# Fitting a minibinder to a permuted papain-like amidase

The starting design was a helical minibinder of 93 residues, set against a permuted papain-like amidase of the YaeF/YiiX (C92) family from Acetoanaerobium. Every structure and binding effect described here is a prediction model's estimate, presumably reasonable but never measured.

Target sequence, possibly one domain of the enzyme: MKQQYIYLVFTKTGTWLSRTLNFFENSDYIHVSLGLDNPLNNLYSFGRTNPSNPFSGGFVVEDLSEGIYKRFEDTSLCIYRLKVTEKQYYILRKKISPFIISKHSYRYNFIGLFGLWFNLPVNRSFHFFCSQFVSLALTQAGIYRPQKAFGLIKPCDLLQIKALELVYKGTIKSYINEKSYAIEA

Starting binder: QKEKLLKILRQLVKHLINFMEDKDEKEFFEFLKKNLGEDEAKELMKEAKEFVKKVHKAEDDDDDDDEDNAFAFFAQAFKLLAKIFLAIVRKRQ

Co-folded model of the target and the binder:
Amino acid sequence: MKQQYIYLVFTKTGTWLSRTLNFFENSDYIHVSLGLDNPLNNLYSFGRTNPSNPFSGGFVVEDLSEGIYKRFEDTSLCIYRLKVTEKQYYILRKKISPFIISKHSYRYNFIGLFGLWFNLPVNRSFHFFCSQFVSLALTQAGIYRPQKAFGLIKPCDLLQIKALELVYKGTIKSYINEKSYAIEA
Amino acid sequence: QKEKLLKILRQLVKHLINFMEDKDEKEFFEFLKKNLGEDEAKELMKEAKEFVKKVHKAEDDDDDDDEDNAFAFFAQAFKLLAKIFLAIVRKRQ
């Protein structure tokens, strides 16, 4: 029997931004991305992973060994996997496809992040922040049942998914040195 | 009294969010007028309009290297909110 998995990849920045904004109380992860493939070199999310500039960009396809992650190798990294059905996996891929094809039509939801600070959900067409995007995609694929409006979902809320299985916890640097061994299926 | 101020803060945030989305400009101005009087509301509305222009420029982003503008946007949003709220607090004393 072939087991189908998807991955949730959480990162925590150098902490100054998260603590300054007080969005993510204590050691909370600031960024979440969705991985469908093994190895995890195509991570889907919104925003730039630059902790000093969380409001730039839009839809991104990230690689843990490149870009902003290479500059912040000491950042905390947590990788979870979720067992999904083949149907759920297929639907999830189809849901992400328009974001890839029409990448330039999607923008970062800066106003939504501001609203999240005040516990006010803001849904804007073609605008998302990272956890808003991931939670919506998982919900539409039938993998996740949101307990809040999508504009209020933080990375820490996604950590509460009971079916998550820990794959890796450590720094990005350590993960890159150990790559592939933790993700082998 | 804290409860009244918290309610006003929440209303202000809602108005500012709508205004940043190009919605309900008249209602935002009427909220400012009600709480601050016409002269101060006009001054703050001018400042808010300038800020919204920056928001729309950030969302139309033709320049990927503009990290300072993104940080300035967030700081300016909180500065504008704080300025308006503190003005309202002063008027209610």

Binder helices 1 and 4 lay across a hydrophobic helical patch of the target comprising F110, I111, F114, W117 and F118. Helix 1 also reached the target's L120 and V122, while binder E21 and E59 both formed salt bridges with target R124.

## Helices 1 and 4 over the aromatic patch

The first variant, L16Y, replaced a helix 1 leucine that rested on target F114. It was predicted to be detrimental to binding, and the starting design stayed. No reliable pose emerged, though a larger, more polar tyrosine may simply have fitted this spot poorly.

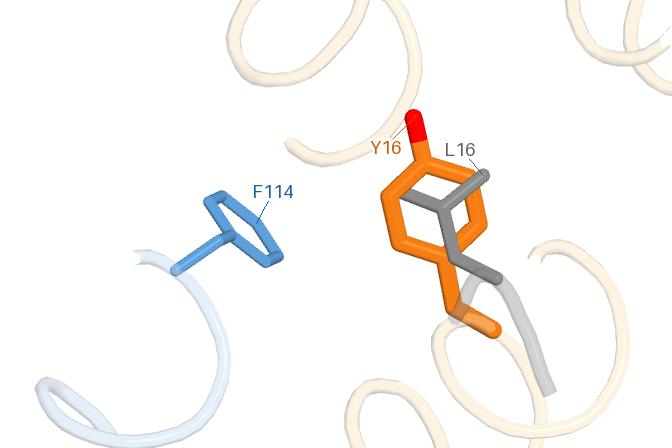
L16Y beside target F114, with the old side chain in gray, the new one in orange and the target in blue. These views use one predicted model apiece and draw its polar contacts as dashes; only those that persist from model to model count as bonds in the text.

A70G and F74M altered helix 4, where A70 touched target F55 and F74 touched target W117. Predicted affinity climbed, making this the best design so far. G70 kept no steady contact, M74 settled on target L113 and F114, and binder D64 gained a hydrogen bond to target N53. Flexible methionine may have followed the surface better than a rigid ring, but neither substitution was tested alone.

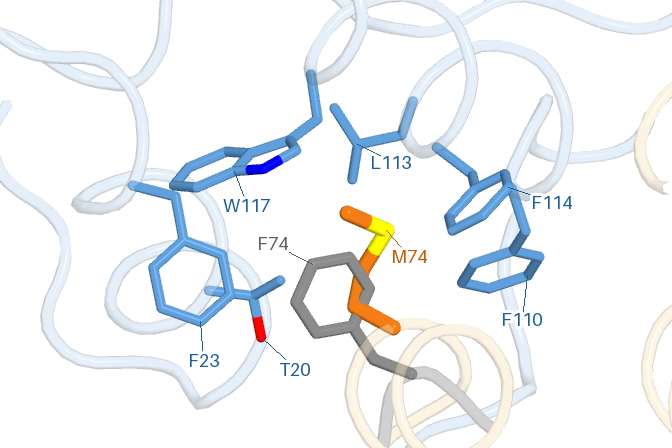
F74M near target L113, F114 and W117, with the old binder laid onto the new pose.

Next came M20F, D60Y, F71V and F73I. M20 had packed against target I111 and F114, and F73 against those two plus F55 and F110; D60 only grazed target R107, and F71 target P54 and F55. Predicted binding went down sharply, and the set was discarded. Without a dependable pose, the loss could not be traced to any one substitution.

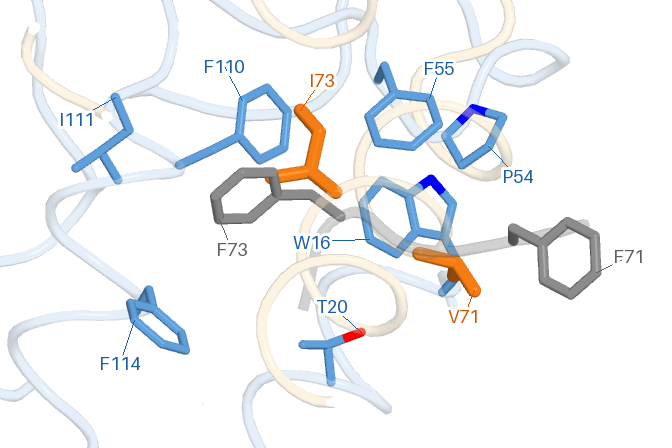
F73I and F71V near target P54, F55, F110 and F114, with the variant laid onto the earlier design's pose.

## Helix 3 and the edges of the patch

K14R changed a lysine lying on target L120, while E59S changed a glutamate that had a backbone hydrogen bond with target R107, a salt bridge to R124 and a hydrogen bond to H127. The pair was computed to be affinity-reducing and was dropped. The pose was uncertain, but serine, being short and uncharged, could hardly have maintained that network.

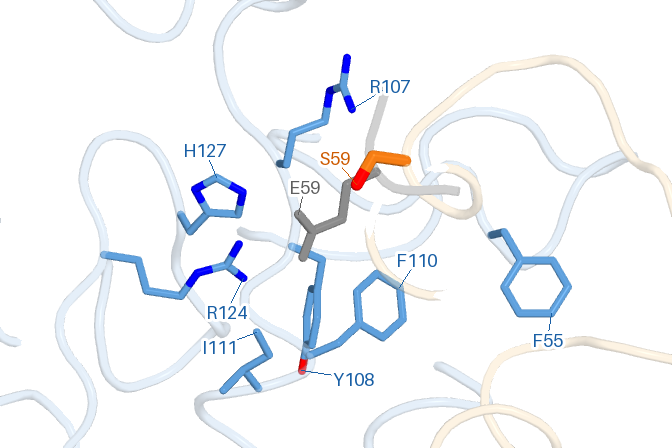
E59S among target R107, R124 and H127.

A58F and L81V changed residues in contact with target F55 and F118, respectively. The combination was predicted to benefit binding and became the best design so far. F58 met both F55 and F110 of the target, plausibly bridging the two rings, whereas V81 only brushed F114 and F118.

The pose also shifted. Binder R10 hydrogen-bonded to the backbone of target F118 and binder V13 reached F114, while binder K14, L16 and D64 lost their contacts with target L120, F114 and N53. The gain may therefore have reflected the new seating as much as either side chain.

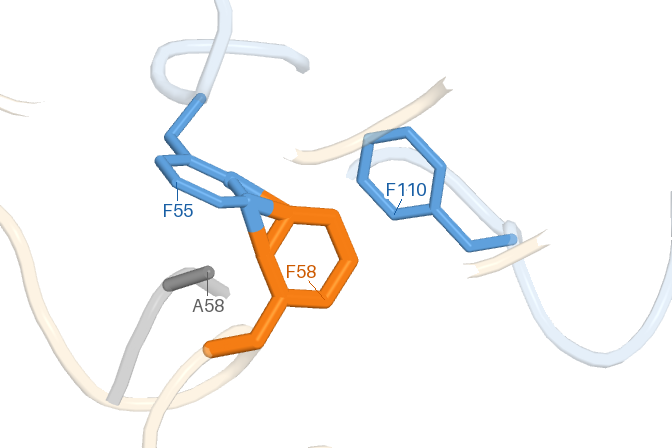
A58F beside target F55 and F110.

A77F enlarged a helix 4 alanine that sat against target F114. Modelled affinity fell steeply, so the alanine stayed. F77 touched target F114 and F118, but binder V13 lost F114, and binder I17 lost L120 and V122. The ring probably acted as a wedge, lifting helix 1 away from the target.

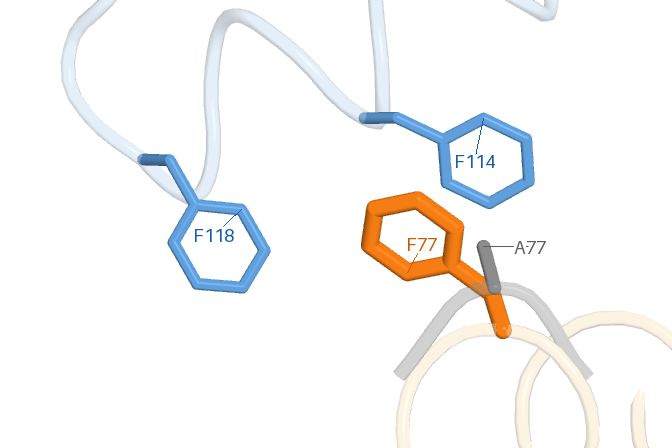
A77F beside target F114 and F118.

## The acidic loop and the region around target R124

D64P replaced a loop aspartate that lay just within reach of target N53. Predicted binding stayed put, and the proline was not kept. P64 packed against target P51 and binder D68 paired with target R19, but binder D62 lost its salt bridge to target R107. The loop seemed to trade one peripheral contact for another.

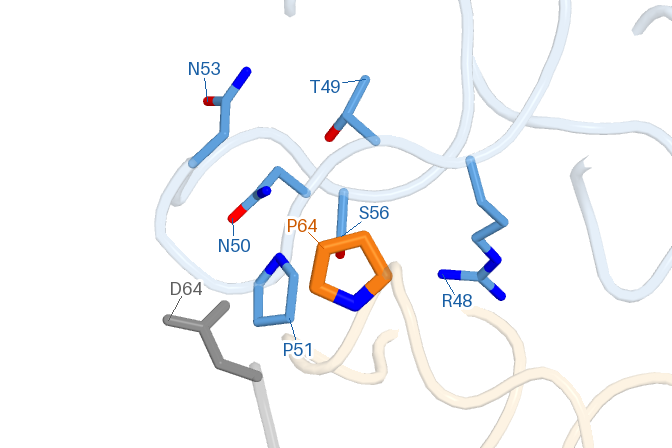
D64P near target P51 and N53, with the old binder laid onto the new pose.

E21L replaced the helix 1 glutamate that lay against target I111 and R124 and formed a salt bridge with the arginine. It was predicted to enhance affinity, giving a new best design so far. L21 retained both packing contacts without the charge. Leucine likely suited I111 and the arginine's hydrocarbon stem, and an exposed salt bridge often does little more than repay the water it displaces.

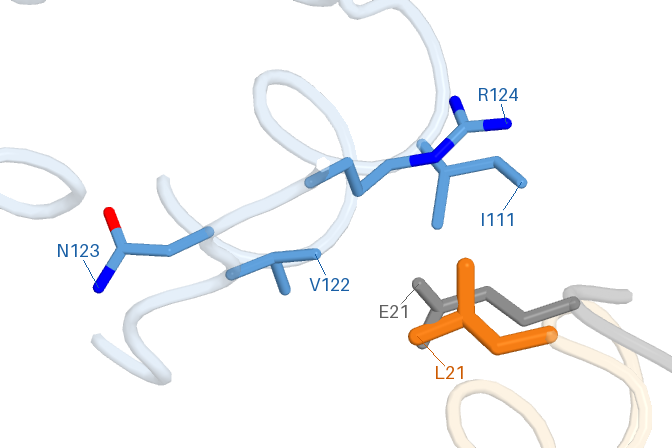
E21L beside target I111, V122 and R124.

## The loop and helix 4

D65P and A77V changed a loop residue that skimmed target F55 and the alanine on target F114. Together they were predicted to harm binding, and both were left behind. P65 made a backbone hydrogen bond with target N53, and V77 still touched F114. Despite some new contacts elsewhere, binder F73 lost target F110 and I111, and binder M74 lost F114. As with phenylalanine, extra bulk at position 77 may have displaced neighbors, although the proline could have contributed.

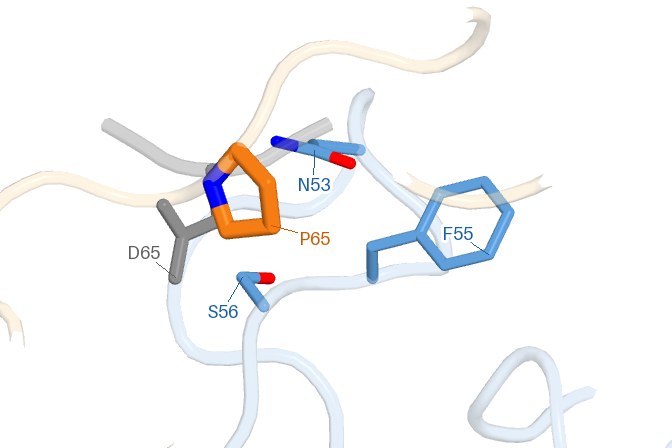
D65P near target N53, F55 and S56.

E67P and F73L followed. E67 had hydrogen-bonded to target W16 and packed against W16 and F55, while F73 covered target F110, I111 and F114. Predicted affinity was preserved, and the best design so far stood. P67 formed a backbone hydrogen bond with target N53, L73 retained only F110, and binder M74 picked up L113. An aromatic ring at position 73 appeared dispensable.

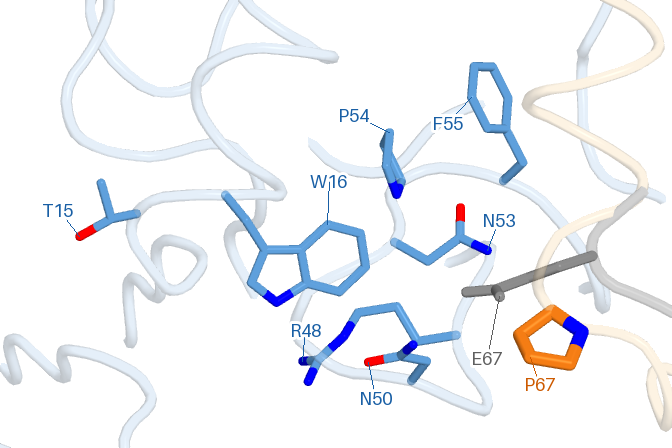
E67P near target W16, N53 and F55.

E67P then returned alongside D60N, F71P and F73I. E67 and F73 began with the contacts just described, D60 had no steady partner, and F71 now lay on target W16 and T20. Predicted binding went up, and all four were carried forward. P71 packed on target P54 and F55, and I73 on F110, while N60 and P67 only grazed R107 and N53. Binder L16, L21 and F58 gained contacts with target F114, V122 and F55, respectively.

Proline often suits the start of a helix and stacks well on aromatic rings, which may have helped at position 71. No single substitution could be credited, however: F73I had also appeared in a set with much weaker predicted binding.

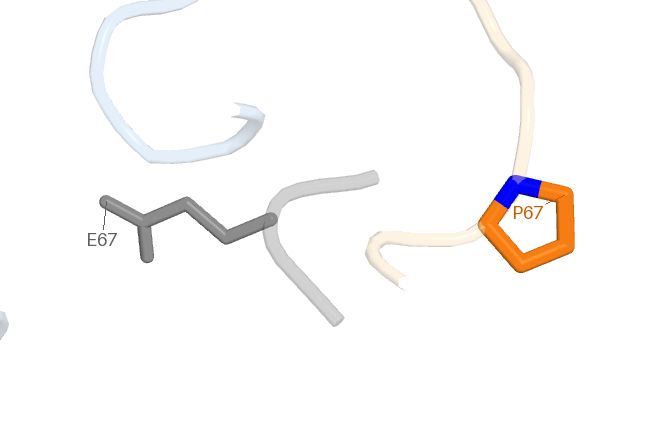
E67P with the old binder laid onto the new pose and no target residue near enough to draw.

## Around target F114

F51W enlarged a helix 3 residue with no steady target contact, and A77G trimmed the alanine facing target F114. The pair was computed to be affinity-neutral and was not adopted. W51 reached F114 as G77 nearly let go of it; binder V81 gained target F118, and binder V13 lost F114. These changes may have offset each other, consistent with position 77 accepting small residues.

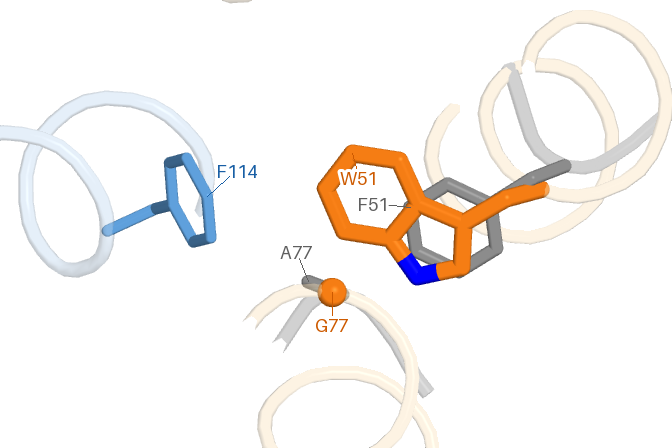
A77G and F51W around target F114.

Another variant combined L16D, D62R, D63E and M74K. L16 had rested on target F114, and M74 on F110, L113 and F114; D62 formed a salt bridge with target R107, and D63 skimmed R48. The set was predicted to be severely detrimental and was rejected. No trustworthy pose remained. Placing two charges on a hydrophobic patch and an arginine opposite another arginine offered likely, though inseparable, explanations.

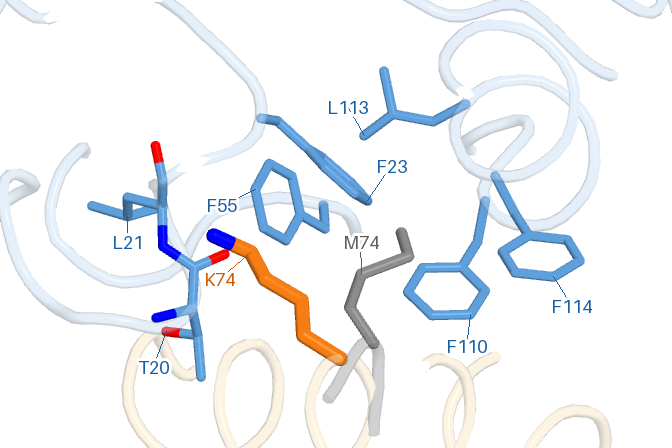
M74K near target F110, L113 and F114, with the variant laid onto the earlier design's pose.

## Helix 3 against target F110 and I111

E59D, D64V, D68W and A72S came together. By now E59 packed against target F110 and I111, hydrogen-bonded to their backbone and paired with R124. D64 grazed target R48 and N53, D68 grazed W16 and S52, and A72 had no steady partner. Predicted affinity slipped, and the variant was set aside.

D59 kept only the salt bridge, suggesting that aspartate was too short to serve both roles. W68 found target W16 and R48, S72 found W16, and V64 held nothing steadily. The pose shifted, separating binder L16, F58 and P71 from target F114, S56 and F55, respectively.

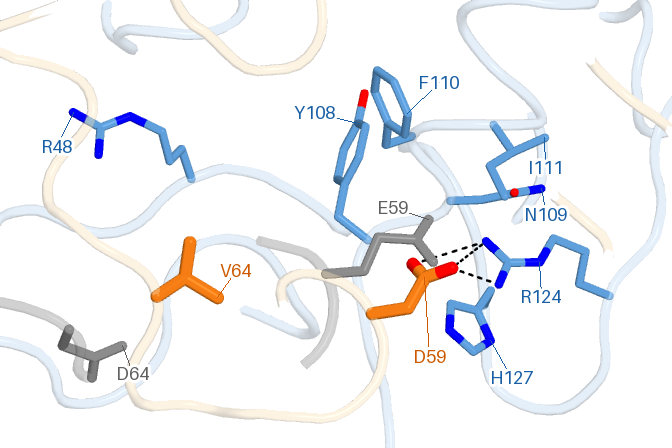
E59D and D64V with target R48, F110, I111 and R124.

V55D and D61T replaced a binder valine lying on target F110 and I111 and an aspartate that brushed target R48. Predicted binding dropped a long way, and neither was kept. D55 formed a salt bridge with target R124, while T61 had no steady contact. Binder F58 lost target S56 and F110, and binder E59 lost its hydrogen bond to the F110 backbone. The new charge pair was probably poor compensation for disturbing this cluster.

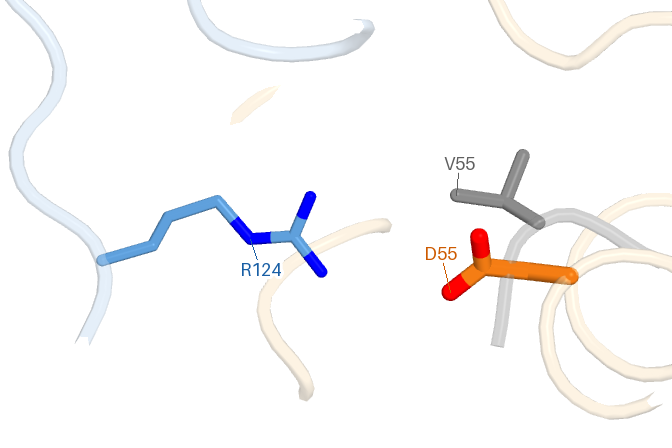
V55D beside target R124, with the old binder laid onto the new pose.

E59A, D68L, M74L and A75L changed the glutamate at target F110, I111 and R124, the aspartate near W16 and S52, the methionine on F110, L113 and F114, and an alanine with no steady partner. The set was predicted to be strongly affinity-reducing and was discarded. In a shifted pose, L74 touched target L17 and F114, while the other three held no steady contact. Binder L9 gained target F118, but binder L16, L21 and V55 lost F114, V122 and I111. Losing the glutamate was a plausible cause, though not an isolated one.

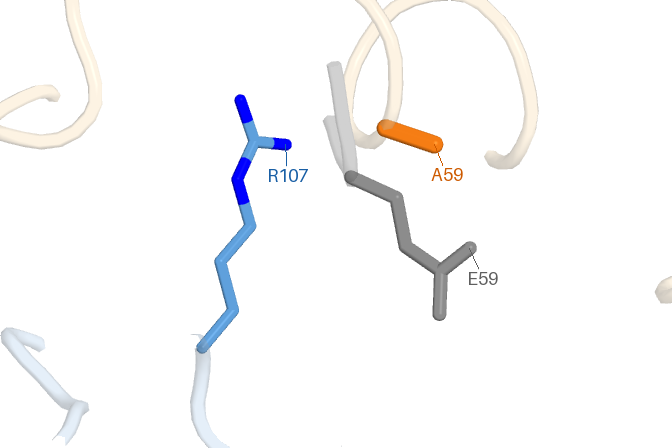
E59A near target R107, with the old binder laid onto the new pose.

## The resulting interface

The best design overall carried E21L, A58F, D60N, E67P, A70G, F71P, F73I, F74M and L81V. It was predicted to bind far better than the starting design, with a confidently modelled interface.

Final binder: QKEKLLKILRQLVKHLINFMLDKDEKEFFEFLKKNLGEDEAKELMKEAKEFVKKVHKFENDDDDDDPDNGPAIMAQAFKLVAKIFLAIVRKRQ

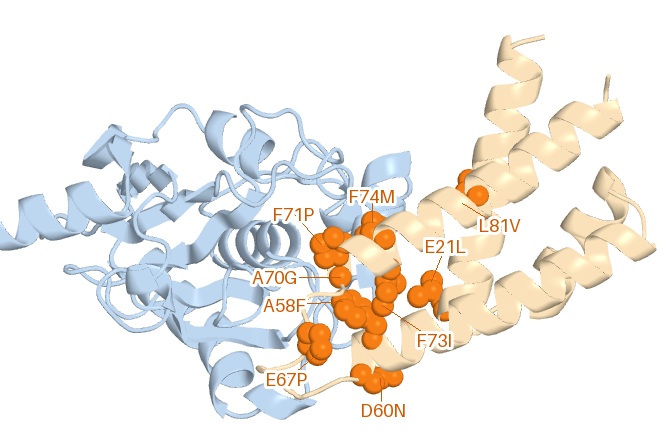
The final complex, with the target in pale blue, the binder in pale orange and the side chains that differ from the start as orange spheres.

## What this target wants from a binder

The predictions favored a close-fitting hydrophobic surface around target F114, supplied by binder V13, L16, I17, M20, M74, A77, F78 and V81. Position 77 did best small, and position 16 as leucine. Binder L21 extended this surface toward target I111, V122 and R124. Binder V55, F58 and I73 covered target F110, with F58 and P71 also meeting target F55.

The main polar anchor appeared to be binder E59, long enough to reach both the target's F110 and I111 backbone and R124; every variant that replaced it lost predicted affinity, though always alongside other substitutions. Binder D62 added a salt bridge to target R107 at the rim.

The predictions argued against bulk at binder position 77, a shorter side chain at 59, and charges at 16, 55 or 74, although the evidence on those charges came only from combined substitutions. Above all, they disfavored new contacts bought at the cost of the packing around target F110 and F114.